The target is a bacterial protein containing a threonyl-tRNA synthetase editing domain: MKLLMFYAHDFWYRTHERVLETVPDVPSEETHREIAVIFYHAEETDRDREDKVAVKWVKNAKWLARKFGTQRILLHSFNHLASTKAPADVARRLAAVVRDRLERTGFTVSETPFGYQNEWKIHVSGDSLAKVFKEI

The starting binder is a nanobody, numbered sequentially rather than by an antibody scheme: QVKLEESGGGLVQAGGSLRLSCAASGSISSDFSIGWFRQAPGKEREFVADIFWGKGNAYYADSVKGRFTIYRDNYKNTVYLQMNSLKPEDTAVYYCNAEDYSGFPDYWGQGTQVTVSS

The predicted pose of the binder on its target:
Amino acid sequence: MKLLMFYAHDFWYRTHERVLETVPDVPSEETHREIAVIFYHAEETDRDREDKVAVKWVKNAKWLARKFGTQRILLHSFNHLASTKAPADVARRLAAVVRDRLERTGFTVSETPFGYQNEWKIHVSGDSLAKVFKEI
Amino acid sequence: QVKLEESGGGLVQAGGSLRLSCAASGSISSDFSIGWFRQAPGKEREFVADIFWGKGNAYYADSVKGRFTIYRDNYKNTVYLQMNSLKPEDTAVYYCNAEDYSGFPDYWGQGTQVTVSS
């Protein structure tokens, strides 16, 4: 799993195109302020280590949110960080487990719609910790 | 290694107050959170409150906001949970937890029973 993590003063997205037929056709547009934005790319090998990946993902998301004093986390599927890609059901299951665990520990979790190409704009903080890449 | 020792649990009437203490021994870094979870009979363990050690910011579950206050003593490496306006629904075993964001395993205390009678 690859994570590209940002602390954002502002994150806007709008659904552009549904690319996965098995997901609901639910267009959306949202703006989020003062939020930890987690771009995630599930890899083919992650299906053999889902529990370990979920734990590491939760810890990294909590760490970034705590460093910037926010309880808001946004998860964005972003399959541009590695050469392989997990099956969509693996990626969705991992994200669902991570969301549940974050919410149970006092975080507010938002997601961009899975299976969409999204248009987005991000205002990343200038702090050096506001841009972090993790291989998990 | 981190060890956690809890104290301050007991029996109290509804509307009463208790203060829990968690003494942490070992190396606590700025990349820790120390706080409290609770587990009521027949329920899953739930988050109550924690402190992020780096900034000292406190965070609360919605169910305890305005009634509970978490604070620390850096000199003693101790976290306190002041529980006010206690309700029967607050009855649970309260566990101290230390999360090391640089490491994998969390640290847990043995738990302390809090019982709120109506």

The site is largely helical and positively charged, with target K56, K59, K62, R66 and K67 lying near V55 and W63. The nanobody's CDR loops meet this stretch and the loop after it, while its framework covers target R104 and T105. All structures and binding effects here are computed, reflecting a model's judgment of the interface rather than any measurement. Each mutant is compared with the parent sequence, the best design so far.

Q: Binder N57 grazes target G69, G103 grazes target K59, and F104 rests on target V55. Do N57R, G103N and F104L improve or worsen predicted binding?

A: They worsen it. R57 lies against target G69, the N103 backbone hydrogen-bonds to target K59, and L104 reaches target V55 and K59. Binder K55 loses its hydrogen bond to the target backbone, but the contacts single out no cause.

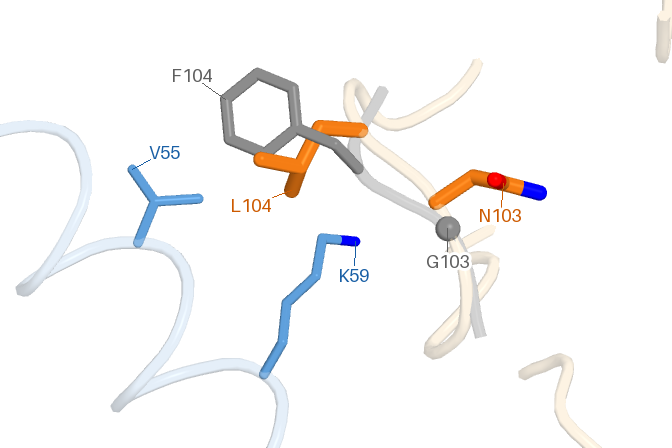
F104L and G103N beside target V55 and K59, with old side chains gray, new ones orange and target residues blue. The close-ups each come from a single predicted structure, whose polar contacts are dashed; only those that persist from model to model count as bonds in the text.

Q: Binder K55 hydrogen-bonds to the backbone of target K67, S102 has no stable partner, and G103 skims target K59. What is the verdict on K55G, S102N and G103N?

A: Neutral, as modelled, so the parent sequence stays. G55 and N102 make no lasting contact, and binder Y101 leaves target R66. A backbone hydrogen bond from N103 to target K59 may offset the losses.

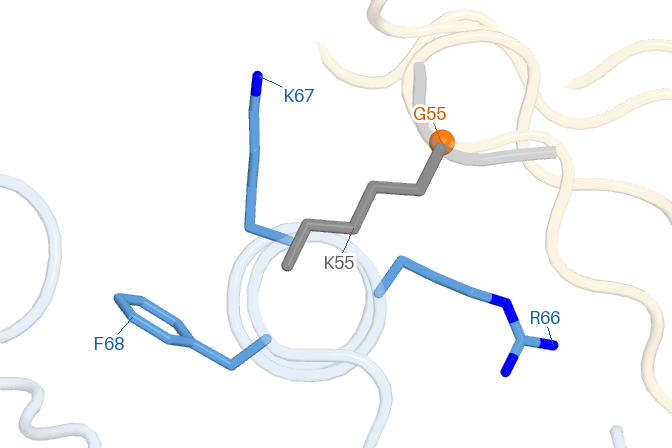
K55G beside target R66, K67 and F68.

Q: In CDR3, E99 forms salt bridges with target K59 and K62, and Y101 lies against target K62, W63 and R66. Does the E99D, Y101W mutant lose or gain affinity?

A: It is predicted to lose a great deal, and no reliable pose emerges. The shorter acid may miss the lysines, or the larger ring may not fit.

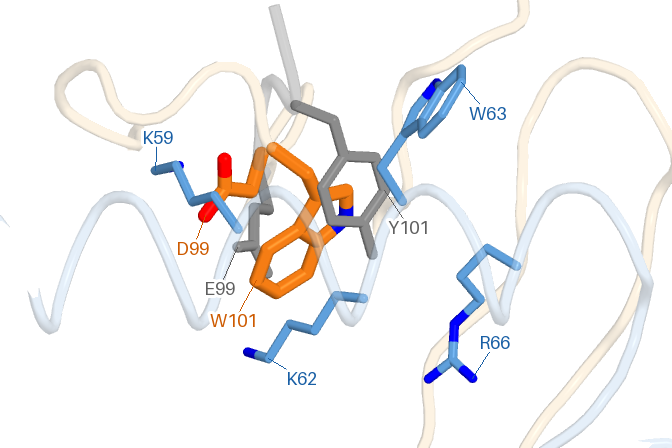
Y101W and E99D overlaid on the parent pose, near target K59, K62, W63 and R66.

Q: Binder K55 bonds to the backbone of target K67, and F104 contacts target V55. What consequence do K55N and F104I have?

A: Predicted binding becomes stronger, and both mutations carry forward. N55 hydrogen-bonds to the backbone of target R66 and I104 meets target K56, though binder Y101 slips off target R66. Removing a lysine may ease repulsion from this positive surface, but neither mutation is tested alone.

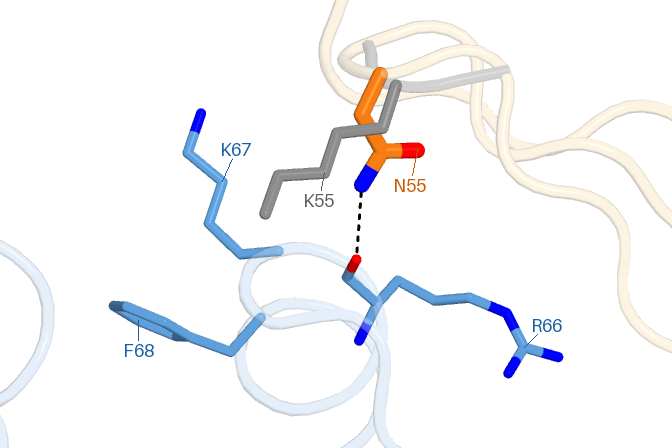
K55N beside target R66, K67 and F68.

Q: Binder Y59 leans on target R66 and Q71, and D106 pairs with target K59. Would Y59F and D106E compromise the binder's hold?

A: Unlikely; the modelled hold stays about the same, and neither is kept. E106 loses the salt bridge, while F59 adds target G69 and binder N55 gains a bond to the backbone of target K67. These changes may cancel.

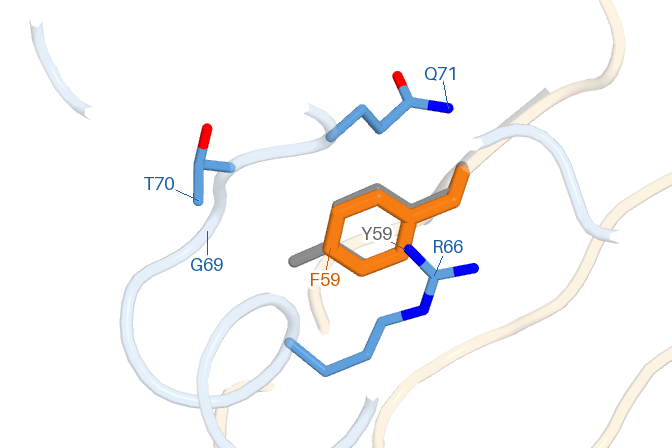
Y59F beside target R66, G69, T70 and Q71.

Q: Binder F52 covers target R66 and K67, the D100 backbone hydrogen-bonds to target K59, and I104 touches target K56. With F52D, D100Q and I104W, is binding stronger or weaker?

A: Far weaker in the prediction, with no dependable placement. Losing the ring at 52 could remove important packing, though either CDR3 mutation could also be responsible.

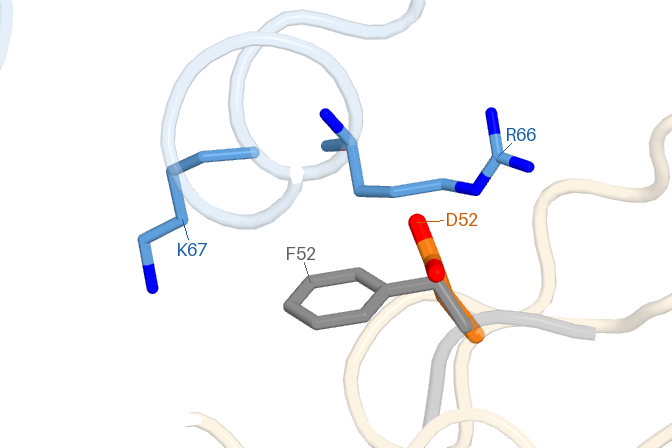
F52D overlaid on the parent pose, near target R66 and K67.

Q: Binder D100 reaches target K59 through a backbone hydrogen bond. Does D100L alone improve or worsen binding?

A: It greatly worsens predicted binding. L100 only brushes target K59, binder E44 loses its salt bridge to target R104, and Y101 leaves target K62. New contacts form from binder S33 to target R66 and from binder Y59 to target T70 and F107. Since leucine has the same backbone, the aspartate probably contributes through charge or by shaping CDR3.

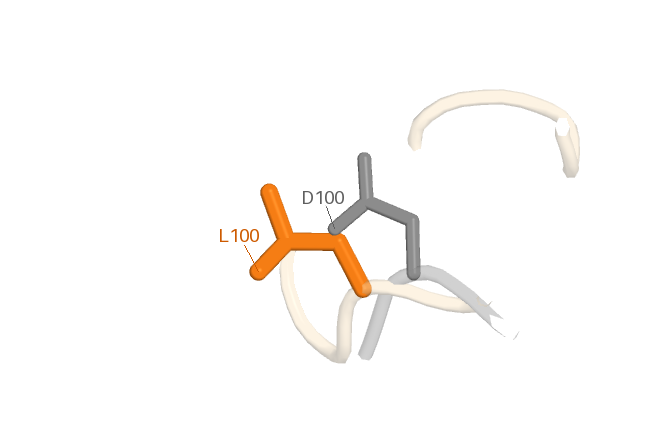
D100L, with no target residue close enough to draw.

Q: Binder N55 bonds to the backbone of target R66, E99 pairs with target K62, and I104 rests on target K56. What is the verdict on N55G, E99D and I104F?

A: Highly detrimental, as computed. The binder adopts a different pose, with D99 pairing with target R66 and neither G55 nor F104 in steady contact. The shortened acid may favor this shift, but its effect is not isolated.

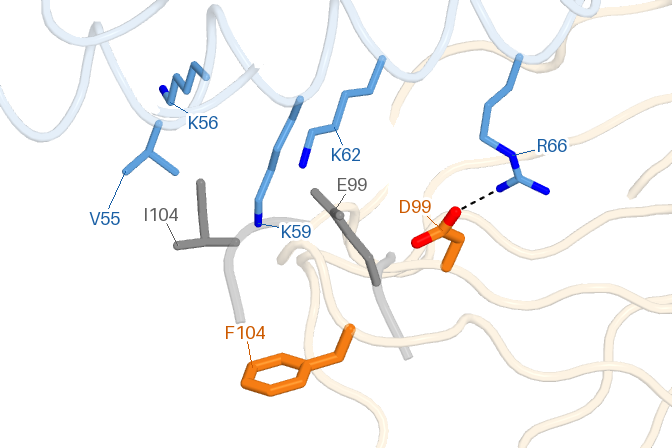
E99D and I104F with target V55, K56, K59, K62 and R66.

Q: Binder N55 bonds to target R66, Y59 contacts target R66 and Q71, and Y101 lies against target K59, K62 and W63. Does the N55A, Y59S, Y101F mutant lose or gain affinity?

A: Predicted affinity falls sharply, and the pose is uncertain. An amide, a ring and a hydroxyl disappear together, so lost hydrogen bonding and lost packing are both plausible causes.

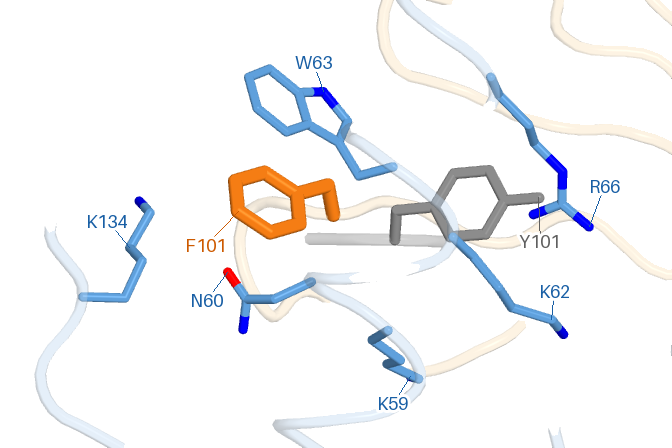
Y101F with target K59, K62, W63 and R66.

Q: Binder Y59 sits against target R66 and Q71, while S29 and P105 have no steady partners. What do S29D, Y59N and P105A do to binding?

A: Modelled binding strengthens, and all three join the parent sequence. N59 hydrogen-bonds to target Q71 and the backbone of target G106, A105 grazes target K59, and D29 remains unengaged. Binder S33, Y101 and the N57 backbone gain hydrogen bonds to target R66. A smaller residue at 59 may let the loops close around that arginine, though added negative charge or a freer CDR3 could also help.

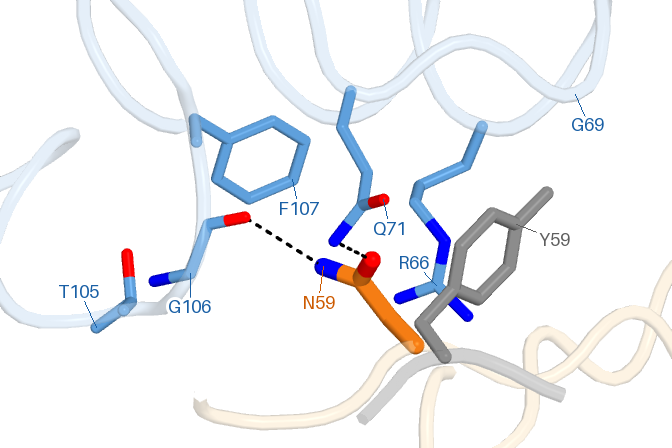
Y59N beside target R66, Q71 and G106.

Q: Binder I51 skims target R66, E99 pairs with target K59 and K62, and Y101 nestles among those lysines and target W63 and R66. With I51W, E99Q and Y101W, is binding stronger or weaker?

A: Much weaker, by prediction, and no convincing pose appears. Glutamine cannot form the salt bridges, and the tryptophans may crowd their surroundings.

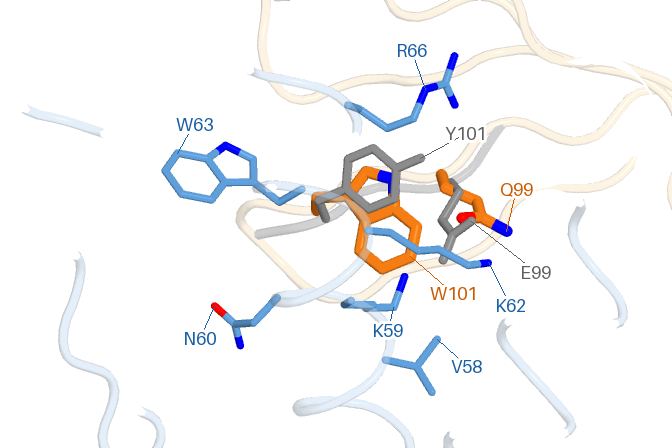
Y101W and E99Q overlaid on the parent pose, near target K59, K62, W63 and R66.

Q: Binder F52, in CDR2, lies across target R66 and K67. Would F52E compromise the hold?

A: Yes, the predicted hold weakens severely, leaving no trustworthy pose. Arginine and lysine offer long hydrocarbon stems as well as charges, and a ring against those stems is apparently worth more here than an opposite charge.

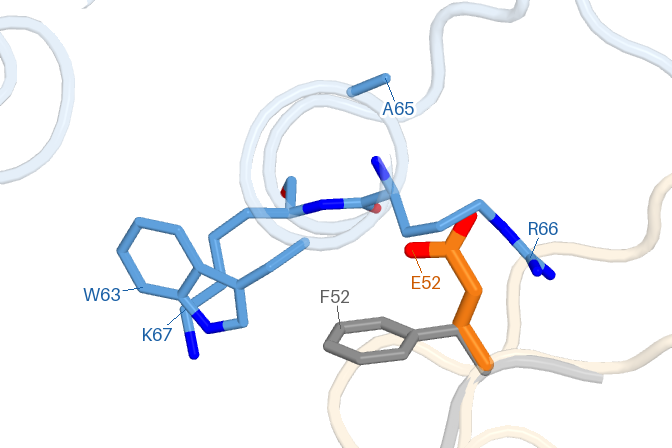
F52E overlaid on the parent pose, near target W63, R66 and K67.

Q: Binder I104, in CDR3, rests on target K56. Does I104F improve or worsen binding?

A: It improves predicted binding and is kept. The restored phenylalanine spans target K56 and K59, and binder E99 now also presses against target K59, although the D100 backbone loses its bond there. The broader ring probably covers the lysine stems better. Earlier mutants that changed 104 may thus owe their outcomes to the accompanying mutations or background.

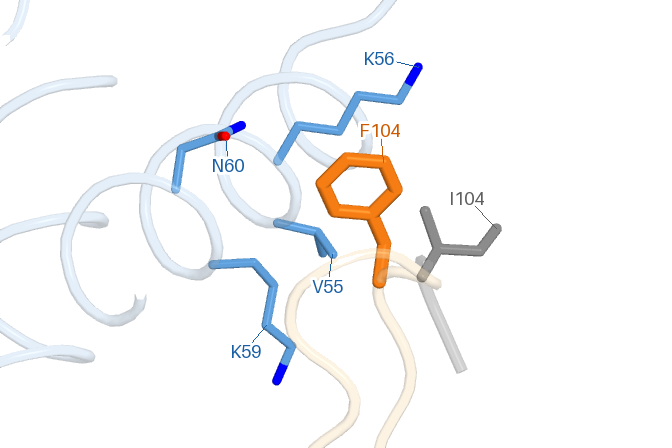
I104F beside target V55, K56, K59 and N60.

Q: Binder F52 covers target R66 and K67, N59 touches target Q71, and E99 bridges target K59 and K62. What is the verdict on F52L, N59R and E99Y?

A: Very detrimental in the model, which cannot settle on a pose. The mutant gives up the ring at 52 and the acid at 99 while bringing positive charge to a positive site, and any of these could hurt.

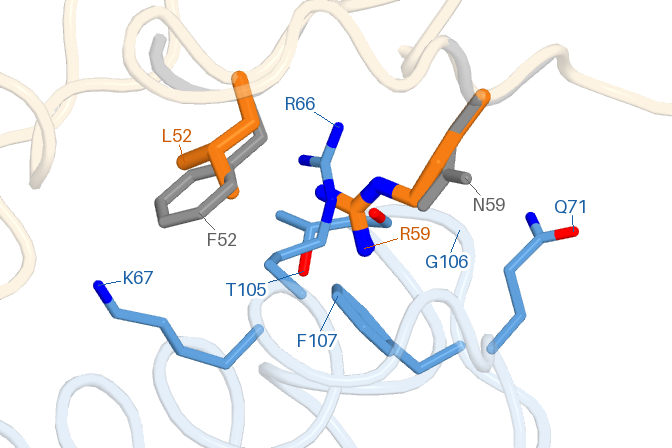
N59R and F52L overlaid on the parent pose, near target R66, K67 and Q71.

Q: Binder D50 forms a salt bridge with target R66, A58 brushes that arginine, and F52 covers it and target K67. Does the D50S, F52Y, A58L mutant lose or gain affinity?

A: It loses predicted affinity. Y52 keeps the packing and hydrogen-bonds to target W63, and L58 grazes target G69. S50 scarcely reaches target R66, however, and binder S33 and N55 lose their bonds to that residue, as does D31 to target W63. Disrupting the arginine's network may outweigh the new contacts.

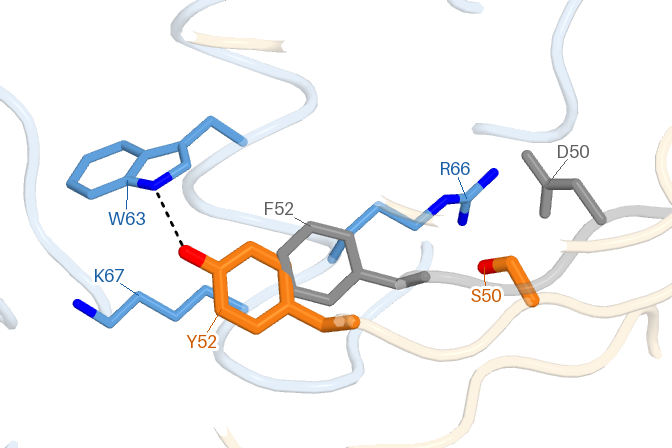
F52Y and D50S beside target W63, R66 and K67.

Q: Binder E99 pairs with target K59 and K62, while D100 now only skims target K59. What consequence do E99S and D100G have?

A: Computed binding becomes far weaker, with no reliable pose. Removing both acids probably costs attraction to the lysines, and glycine may loosen CDR3.

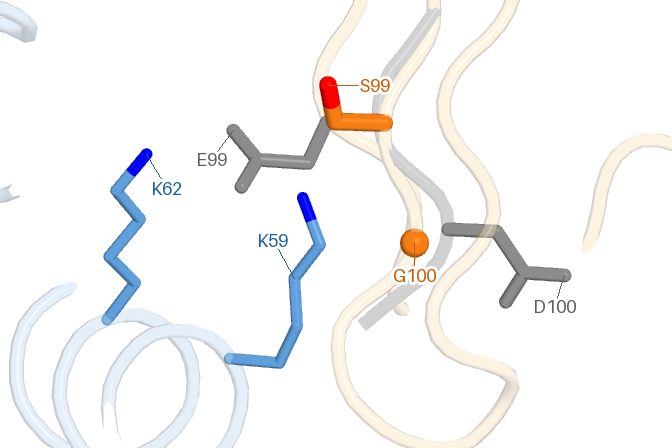
E99S and D100G overlaid on the parent pose, near target K59 and K62.

The best design carries S29D, K55N, Y59N and P105A, and is predicted to bind far better than the start, with a confidently modelled interface: QVKLEESGGGLVQAGGSLRLSCAASGSIDSDFSIGWFRQAPGKEREFVADIFWGNGNANYADSVKGRFTIYRDNYKNTVYLQMNSLKPEDTAVYYCNAEDYSGFADYWGQGTQVTVSS

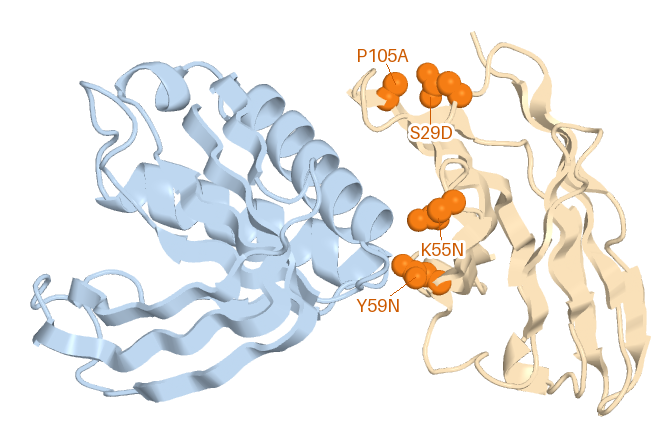
The final complex, with the target pale blue, the binder pale orange and side chains that differ from the start as orange spheres.

The predictions favor a binder that meets this positive surface with both acids and aromatic rings. Binder E99 pairs with target K59 and K62, and D50 with target R66, supported by salt bridges from binder D31, E44 and D106. Aspartate at binder 100 is strongly preferred to leucine despite little direct contact.

The favored rings are binder F52 over target R66 and K67, Y101 beside target W63, and F104 across target K56 and K59, with framework F37 and F47 on target T105. Asparagines at binder 55 and 59 suit the polar edge, although each arrives alongside other mutations.

The predictions argue most directly against an acid at binder 52. Every mutant that alters binder E99 or Y101 also fares far worse, always with other mutations present, so both are best left as they are.